Designing a minibinder against a bacterial acyl-CoA thioesterase

A tyrosine at the end of a beta strand is the landmark of this site on a bacterial acyl-CoA thioesterase. Its ring offers a broad surface for packing, and the strand offers backbone hydrogen bonds. All structures and binding effects described here come from a model, and none is an experimental result.

Target sequence: MGVVYYANYLVWFEVGRADLMRALGRTYRQLEEDGVILPVIEAHCEYRQPARYDEEIEIRTTGEVLSPVRMKFKYDVVRRVDGAPIASGHTMHAAVDPRGKPTRLPEDLRKAFS

Starting binder, 74 residues: QPPARITIEFPPLSEEKKEQILRAVRPVLERFARENGNVGFTLYFEGDTLEIVRPASDRLLRDIGDAVAEVLSQ

In silico complex, binder last:
Amino acid sequence: MGVVYYANYLVWFEVGRADLMRALGRTYRQLEEDGVILPVIEAHCEYRQPARYDEEIEIRTTGEVLSPVRMKFKYDVVRRVDGAPIASGHTMHAAVDPRGKPTRLPEDLRKAFS
Amino acid sequence: QPPARITIEFPPLSEEKKEQILRAVRPVLERFARENGNVGFTLYFEGDTLEIVRPASDRLLRDIGDAVAEVLSQ
């Protein structure tokens, strides 16, 4: 029985998203160097329960390309030992160039998340 | 650009807790608005879901999340 707490689950979503991109050989910095920025345009977070201090948390993140210029990430934050839901949600992102004009997602991302 | 939208759904909250969340989040949105050309925003609860219309950014998401976590940890 551990102490429970509410965390900044939106930060945990960002961690999961960054980790997923890194696993594909990308960072947001590398995308920006290629002329692609992915600002968030929508976010949804469901607080299901507080986290427990003495239990390990897993952030499960998946990605989906919705169009040549739009991506969606889904998040499931769970307690590792039993998979109990802590938080869930999604973010929507639009690919833009440094001037804010819509631009195409790189081909490797489109292939990885198709 | 289309207006951004942020929604945060909670387990059942008392009206007092909802008021505390609004009081904690509004200054975050007001700062963001001032720093970004006085963009407008809408902030309200619909049931147990916090609704924020217009501004979104990773920085804003982090700041909103911090404000909410602080209220819920009281």
């Amino acid at each position: 029985m551990g102490v429970v707490y509410y965390a900044n689950y939106l930060v945990w979503f960002e961690v999961g998203r960054a980790d997923l991109m890194r696993a594909l050989g990308r960072t947001y910095r590398q995308l920006e160097e290629d002329g692609v920025i992915l600002p968030v345009i929508e976010a949804h977070c469901e607080y299901r329960q507080p986290a427990r201090y003495d239990e390990e948390i897993e952030i499960r993140t998946t990605g989906e390309v919705l169009s040549p210029v739009r991506m969606k990430f889904k998040y499931d934050v769970v307690r590792r030992v039993d998979g109990a839901p802590i938080a869930s949600g999604h973010t929507m992102h639009a690919a833009v160039d440094p001037r804010g004009k819509p631009t195409r997602l790189p081909e490797d991302l489109r292939k990885a998340f198709s | 650009q289309p207006p951004a939208r942020i929604t945060i759904e909670f387990p059942p909250l008392s009206e007092e807790k909802k008021e505390q969340i609004l009081r904690a989040v509004r200054p975050v949105l007001e700062r963001f608005a001032r720093e970004n050309g006085n963009v407008g925003f809408t902030l309200y609860f619909e049931g147990d879901t916090l609704e924020i219309v217009r501004p979104a950014s990773d920085r804003l998401l982090r700041d909103i999340g911090d404000a909410v976590a602080e209220v819920l940890s009281q």

That tyrosine is target Tyr47. The binder's first strand pairs with the target strand from Ile41 to Tyr47, while its second helix lies against target Tyr6, Asn8, Val11, Glu14 and Arg17. Below, residues belong to the binder unless marked as the target's. Each variant is compared with the reference, the best design so far.

The first variant combines Thr7Ser and Glu9Asp in the pairing strand. Thr7 hydrogen-bonds to target His44 and the Ala43 backbone, and Glu9 lies against the like-charged target Glu46. Predicted affinity is lower. The strands stay paired and Asp9 bonds to target His44, but Ser7 loses both side-chain bonds, a possible cause.

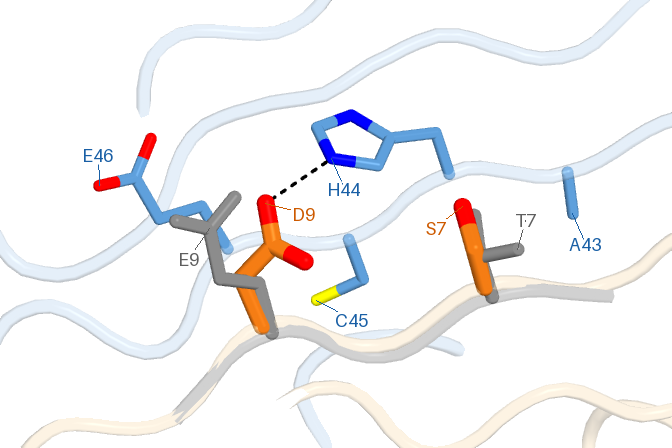
Thr7Ser and Glu9Asp beside target His44 and Glu46, with old side chains gray, new ones orange and target residues blue. Throughout, dashed lines are the polar contacts of just the one model drawn; the text goes by what most predictions agree on, which may be fewer bonds.

Next come Arg5Tyr and Ser73Phe. Arg5 pairs through its backbone with target Ile41 and Ala43, and Ser73, at the end of the second helix, grazes target Tyr6. The pair is predicted to destabilize the complex. Tyr5 keeps the pairing and Phe73 rests on target Tyr5, so the contacts do not explain the loss.

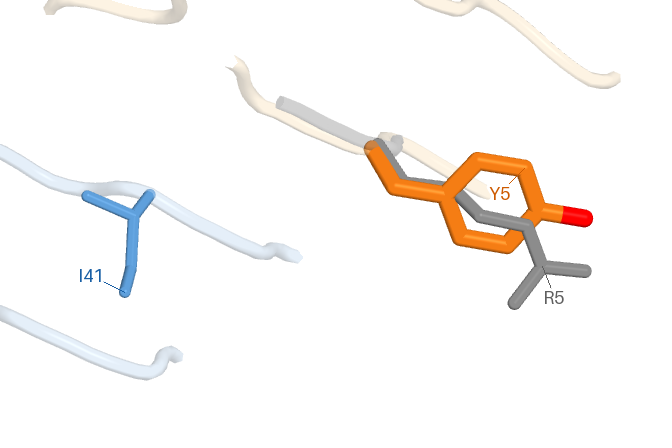
Arg5Tyr beside target Ile41.

Gly65His and Ala69Val enlarge two helix residues. Gly65 skims target Asn8, Leu10 and Tyr47, and Ala69 skims target Tyr6 through Asn8. By the model, this variant is less likely to bind. Both new side chains reach target Tyr47, but Ile6 and Thr7 lose contacts with target Ala43. The added bulk may displace the strand.

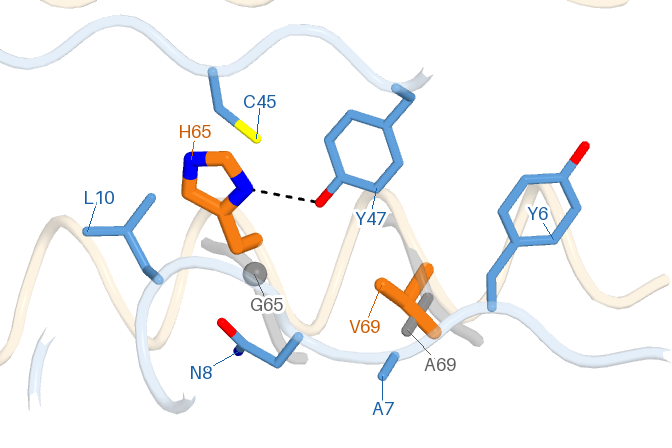
Gly65His and Ala69Val among target Tyr6, Asn8, Leu10 and Tyr47.

Thr7Val removes the hydroxyl that bonds to target His44, and Asp66Thr replaces a helix residue bonded to target Asn8. Predicted affinity is about the same. Thr66 keeps its bond, while Val7 packs against target His44 and Glu9 bonds to it, perhaps compensating for the hydroxyl.

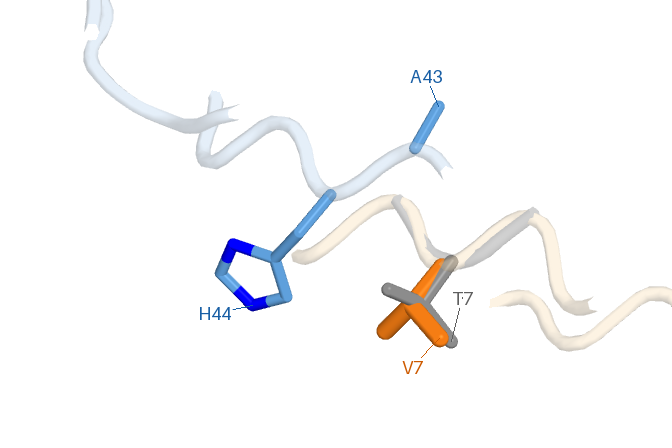
Thr7Val beside target Ala43 and His44.

Arg5Lys and Ser73Asn return to the residues that pair with target Ile41 and Ala43 and brush target Tyr6. Together they are predicted to stabilize the complex, and this becomes the reference. Lys5 pairs as before, while Asn73 lies against target Tyr6 and bonds to its backbone. The longer reach of the amide is a plausible reason, though neither mutation is tested alone.

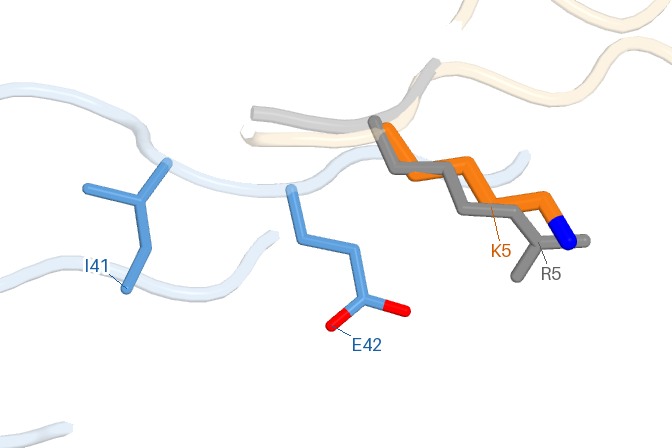
Arg5Lys beside target Ile41 and Glu42.

Phe10Ile alters a loop residue resting on target Tyr47, and Leu61Phe a helix residue nestled against target Leu10, Val40 and Ala43. Predicted affinity is far lower. Ile10 hardly reaches the tyrosine, and Phe61 loses target Leu10. Both hydrophobic patches may depend on shape as well as greasiness.

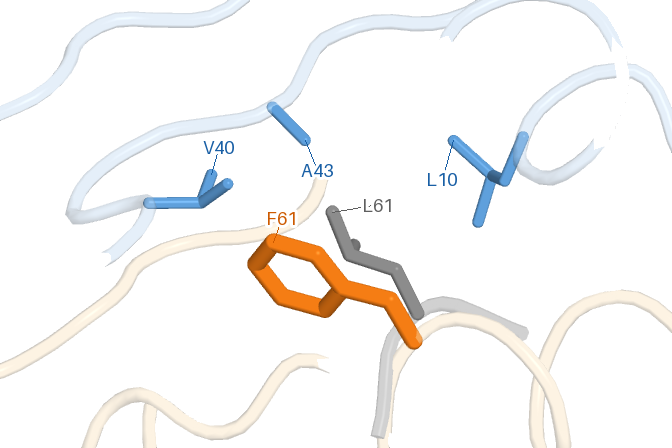
Leu61Phe among target Leu10, Val40 and Ala43.

Glu9Asp now comes with Asp66Glu, shortening the acid beside target Glu46 and lengthening the one bonded to target Asn8. The model rates binding as less likely. Asp9 adds packing on target His44, whereas Glu66 loses the hydrogen bond, perhaps because its carboxylate is now poorly placed.

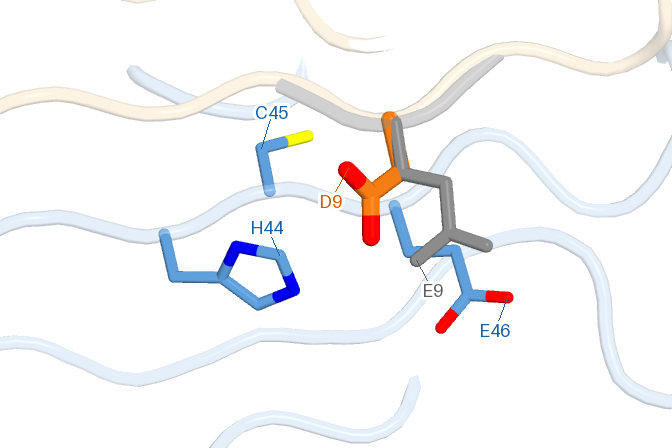
Glu9Asp beside target His44, Cys45 and Glu46.

Glu9Tyr and Ala69Lys put large side chains where Glu9 meets target Glu46 and Ala69 grazes target Tyr6 through Asn8. They are predicted to destabilize the complex severely. The like-charge pairing disappears and Lys69 packs on target Ala7 and Asn8, but Thr7 loses its bond to target His44. These changes hardly explain so large a drop.

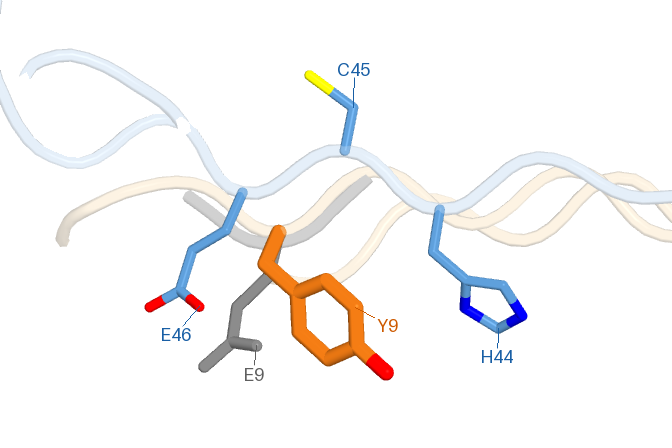
Glu9Tyr beside target His44, Cys45 and Glu46.

Glu9Ala and Phe10Leu trim the neighbors that lie on target Glu46 and Tyr47. Predicted affinity falls. Leu10 still touches the tyrosine, but Pro11 shifts from it to target Tyr6. An aromatic ring at position 10 may seat this loop better, and removing the like charge is not enough to rescue the variant.

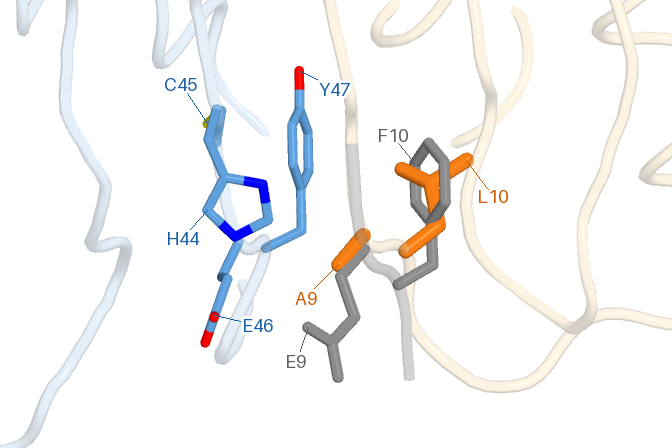
Glu9Ala and Phe10Leu beside target Glu46 and Tyr47.

Glu9Asp, next to target Glu46, is then paired with Arg54Ile, in the third strand, where the arginine has no lasting target contact. This variant is more likely to bind, by the model, and becomes the reference. Asp9 packs on target His44 and Glu46, and Ile54 stays clear of the target. Since Asp9 also appears in two poorer variants, its partner mutation seems to matter. Isoleucine favors strands and might steady the binder's fold.

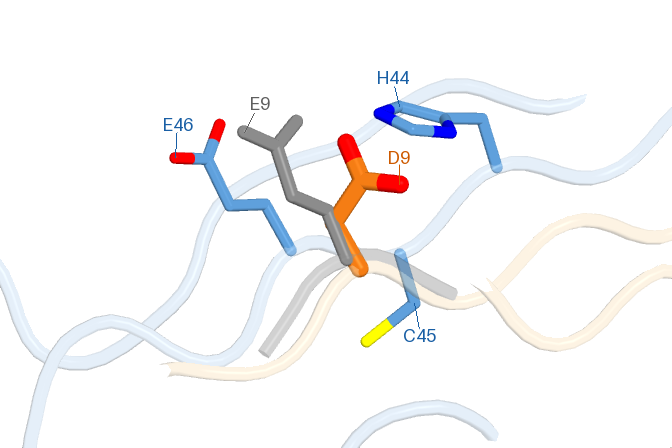
Glu9Asp against target His44 and Glu46.

Gln1Tyr changes the terminal residue, which brushes target Pro39. Arg62Phe replaces a helix residue that packs on target Val11 and forms a salt bridge with target Glu14. Predicted affinity is lower. Tyr1 packs on the proline and Phe62 on target Leu10, Val11 and Glu14, but the salt bridge is gone. That likely matters, since Asp58 also brings negative charge close to target Glu14.

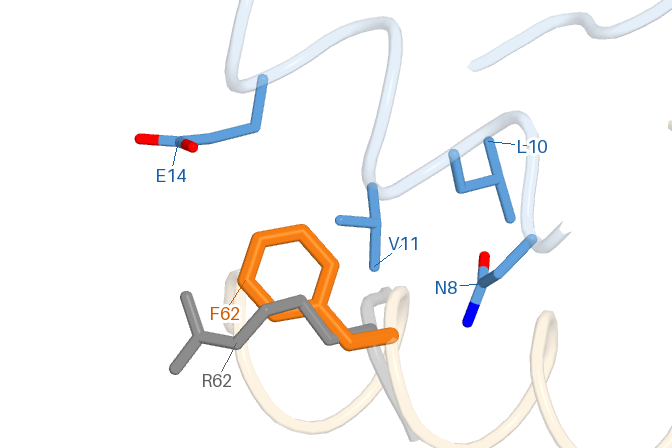
Arg62Phe among target Asn8, Leu10, Val11 and Glu14.

Ile6Ala shrinks a strand residue lying on target Ala43, and Asp66Glu again lengthens the partner of target Asn8. The combination is predicted to destabilize the complex. Both new residues only graze their partners, and either loss could contribute.

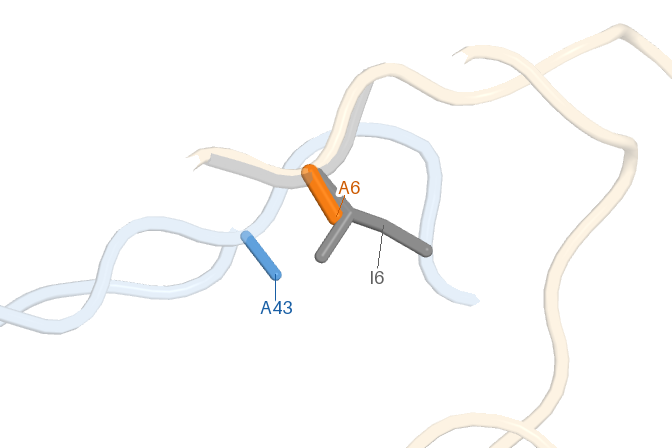
Ile6Ala beside target Ala43.

Ile8Leu reshapes a strand residue touching target Cys45 and Tyr47, while Ser57Asn changes a loop residue with no stable target contact. Predicted affinity is higher, and both mutations enter the reference. Leu8 packs on target Leu10 and Tyr47, and Asn57 stays off the interface. Leucine branches farther from the backbone and may fill this space better, although Asn57 could help indirectly.

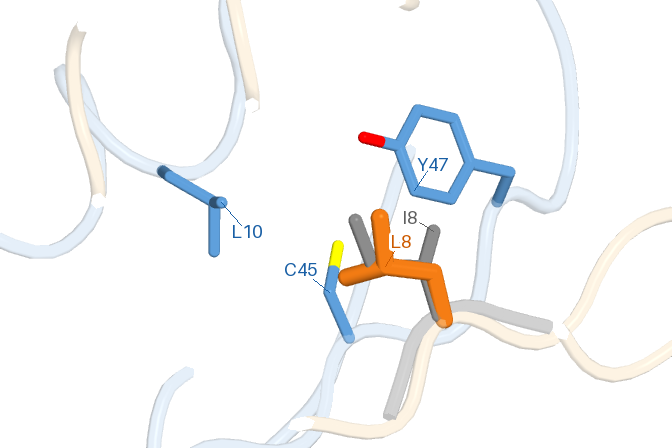
Ile8Leu among target Leu10, Cys45 and Tyr47.

Ile6Val and Phe10Asp alter the residues resting on target Ala43 and Tyr47. By the model, binding becomes less likely. Neither replacement holds a contact, Thr7 loses its bond to target His44, and Leu61 leaves target Leu10. Losing nonpolar bulk at both ends of the strand probably loosens the interface.

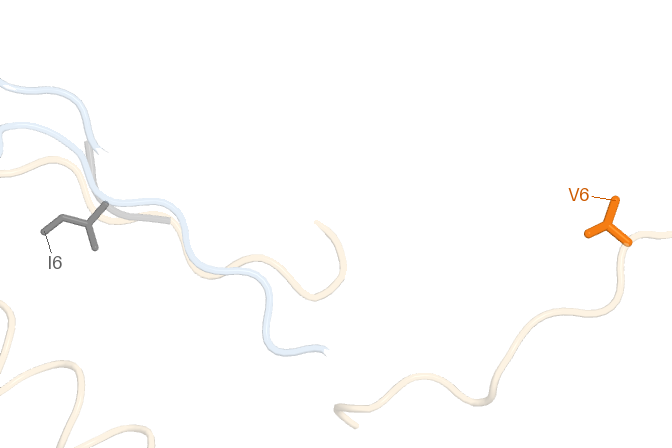
Ile6Val, with the old binder overlaid on the new pose and no target residue near enough to draw.

Gln1Asp and Ala69Gln replace residues that skim target Pro39 and Val40, and target Tyr6 and Ala7, respectively. Predicted affinity is essentially unchanged, so the reference stays. Asp1 grazes target Gly100, while Gln69 bonds to the target Tyr6 backbone and packs on target Ala7 and Asn8. Position 69 thus has room for a longer side chain, though its new contacts bring no evident net gain.

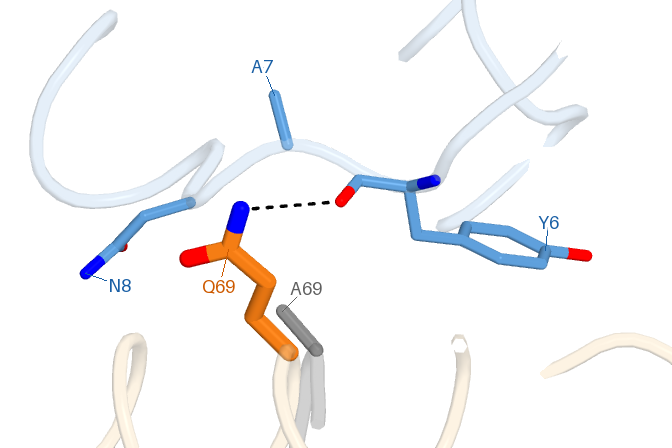
Ala69Gln beside target Tyr6, Ala7 and Asn8.

Leu8Met changes the residue between target Leu10 and Tyr47, and Asp66Lys the one bonded to target Asn8. The model finds binding about equally likely, and the reference stands. Met8 keeps both contacts, while Lys66 gives up the hydrogen bond. That bond appears dispensable, so its loss alone is a doubtful explanation for the Glu66 results.

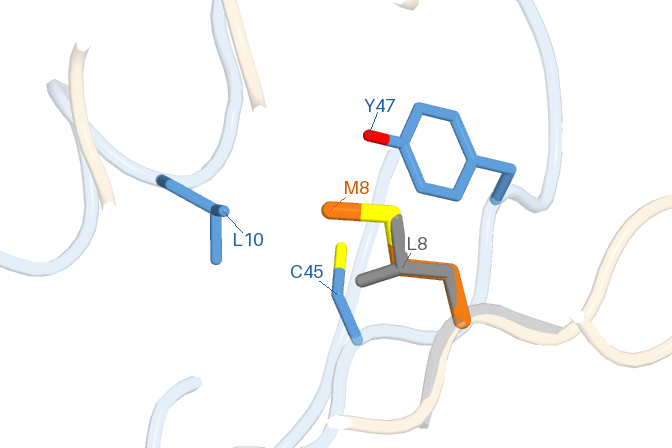
Leu8Met among target Leu10, Cys45 and Tyr47.

The best design carries Arg5Lys, Ile8Leu, Glu9Asp, Arg54Ile, Ser57Asn and Ser73Asn. By the model, it is far more likely to bind than the starting design, and its interface is predicted with confidence.

Final binder: QPPAKITLDFPPLSEEKKEQILRAVRPVLERFARENGNVGFTLYFEGDTLEIVIPANDRLLRDIGDAVAEVLNQ

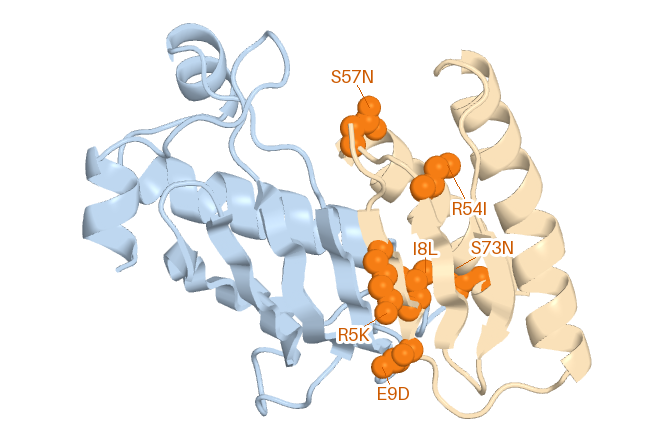
The final complex, with the target pale blue, the binder pale orange and the side chains that differ from the start as orange spheres.

The predictions favor a binder that pairs residues 5, 7 and 9 with the target strand and surrounds target Tyr47 with nonpolar side chains: leucine or methionine at 8, Phe10, Pro11, Val68 and Leu72. Ile6 and Leu61 cover target Ala43 and its hydrophobic neighbors. Among polar contacts, the favored design has Arg62 at target Glu14, Asp58 at target Arg17, Thr7 and Asp9 by target His44, and Asn73 at the target Tyr6 backbone.

Because mutations come in pairs, the cautions are provisional. The predictions argue against shrinking Ile6, removing the ring at 10, putting aromatics at 5, 9, 61, 62 or 73, enlarging 65 and 69 together, and placing glutamate at 66. They favor modest changes of shape and reach over added bulk.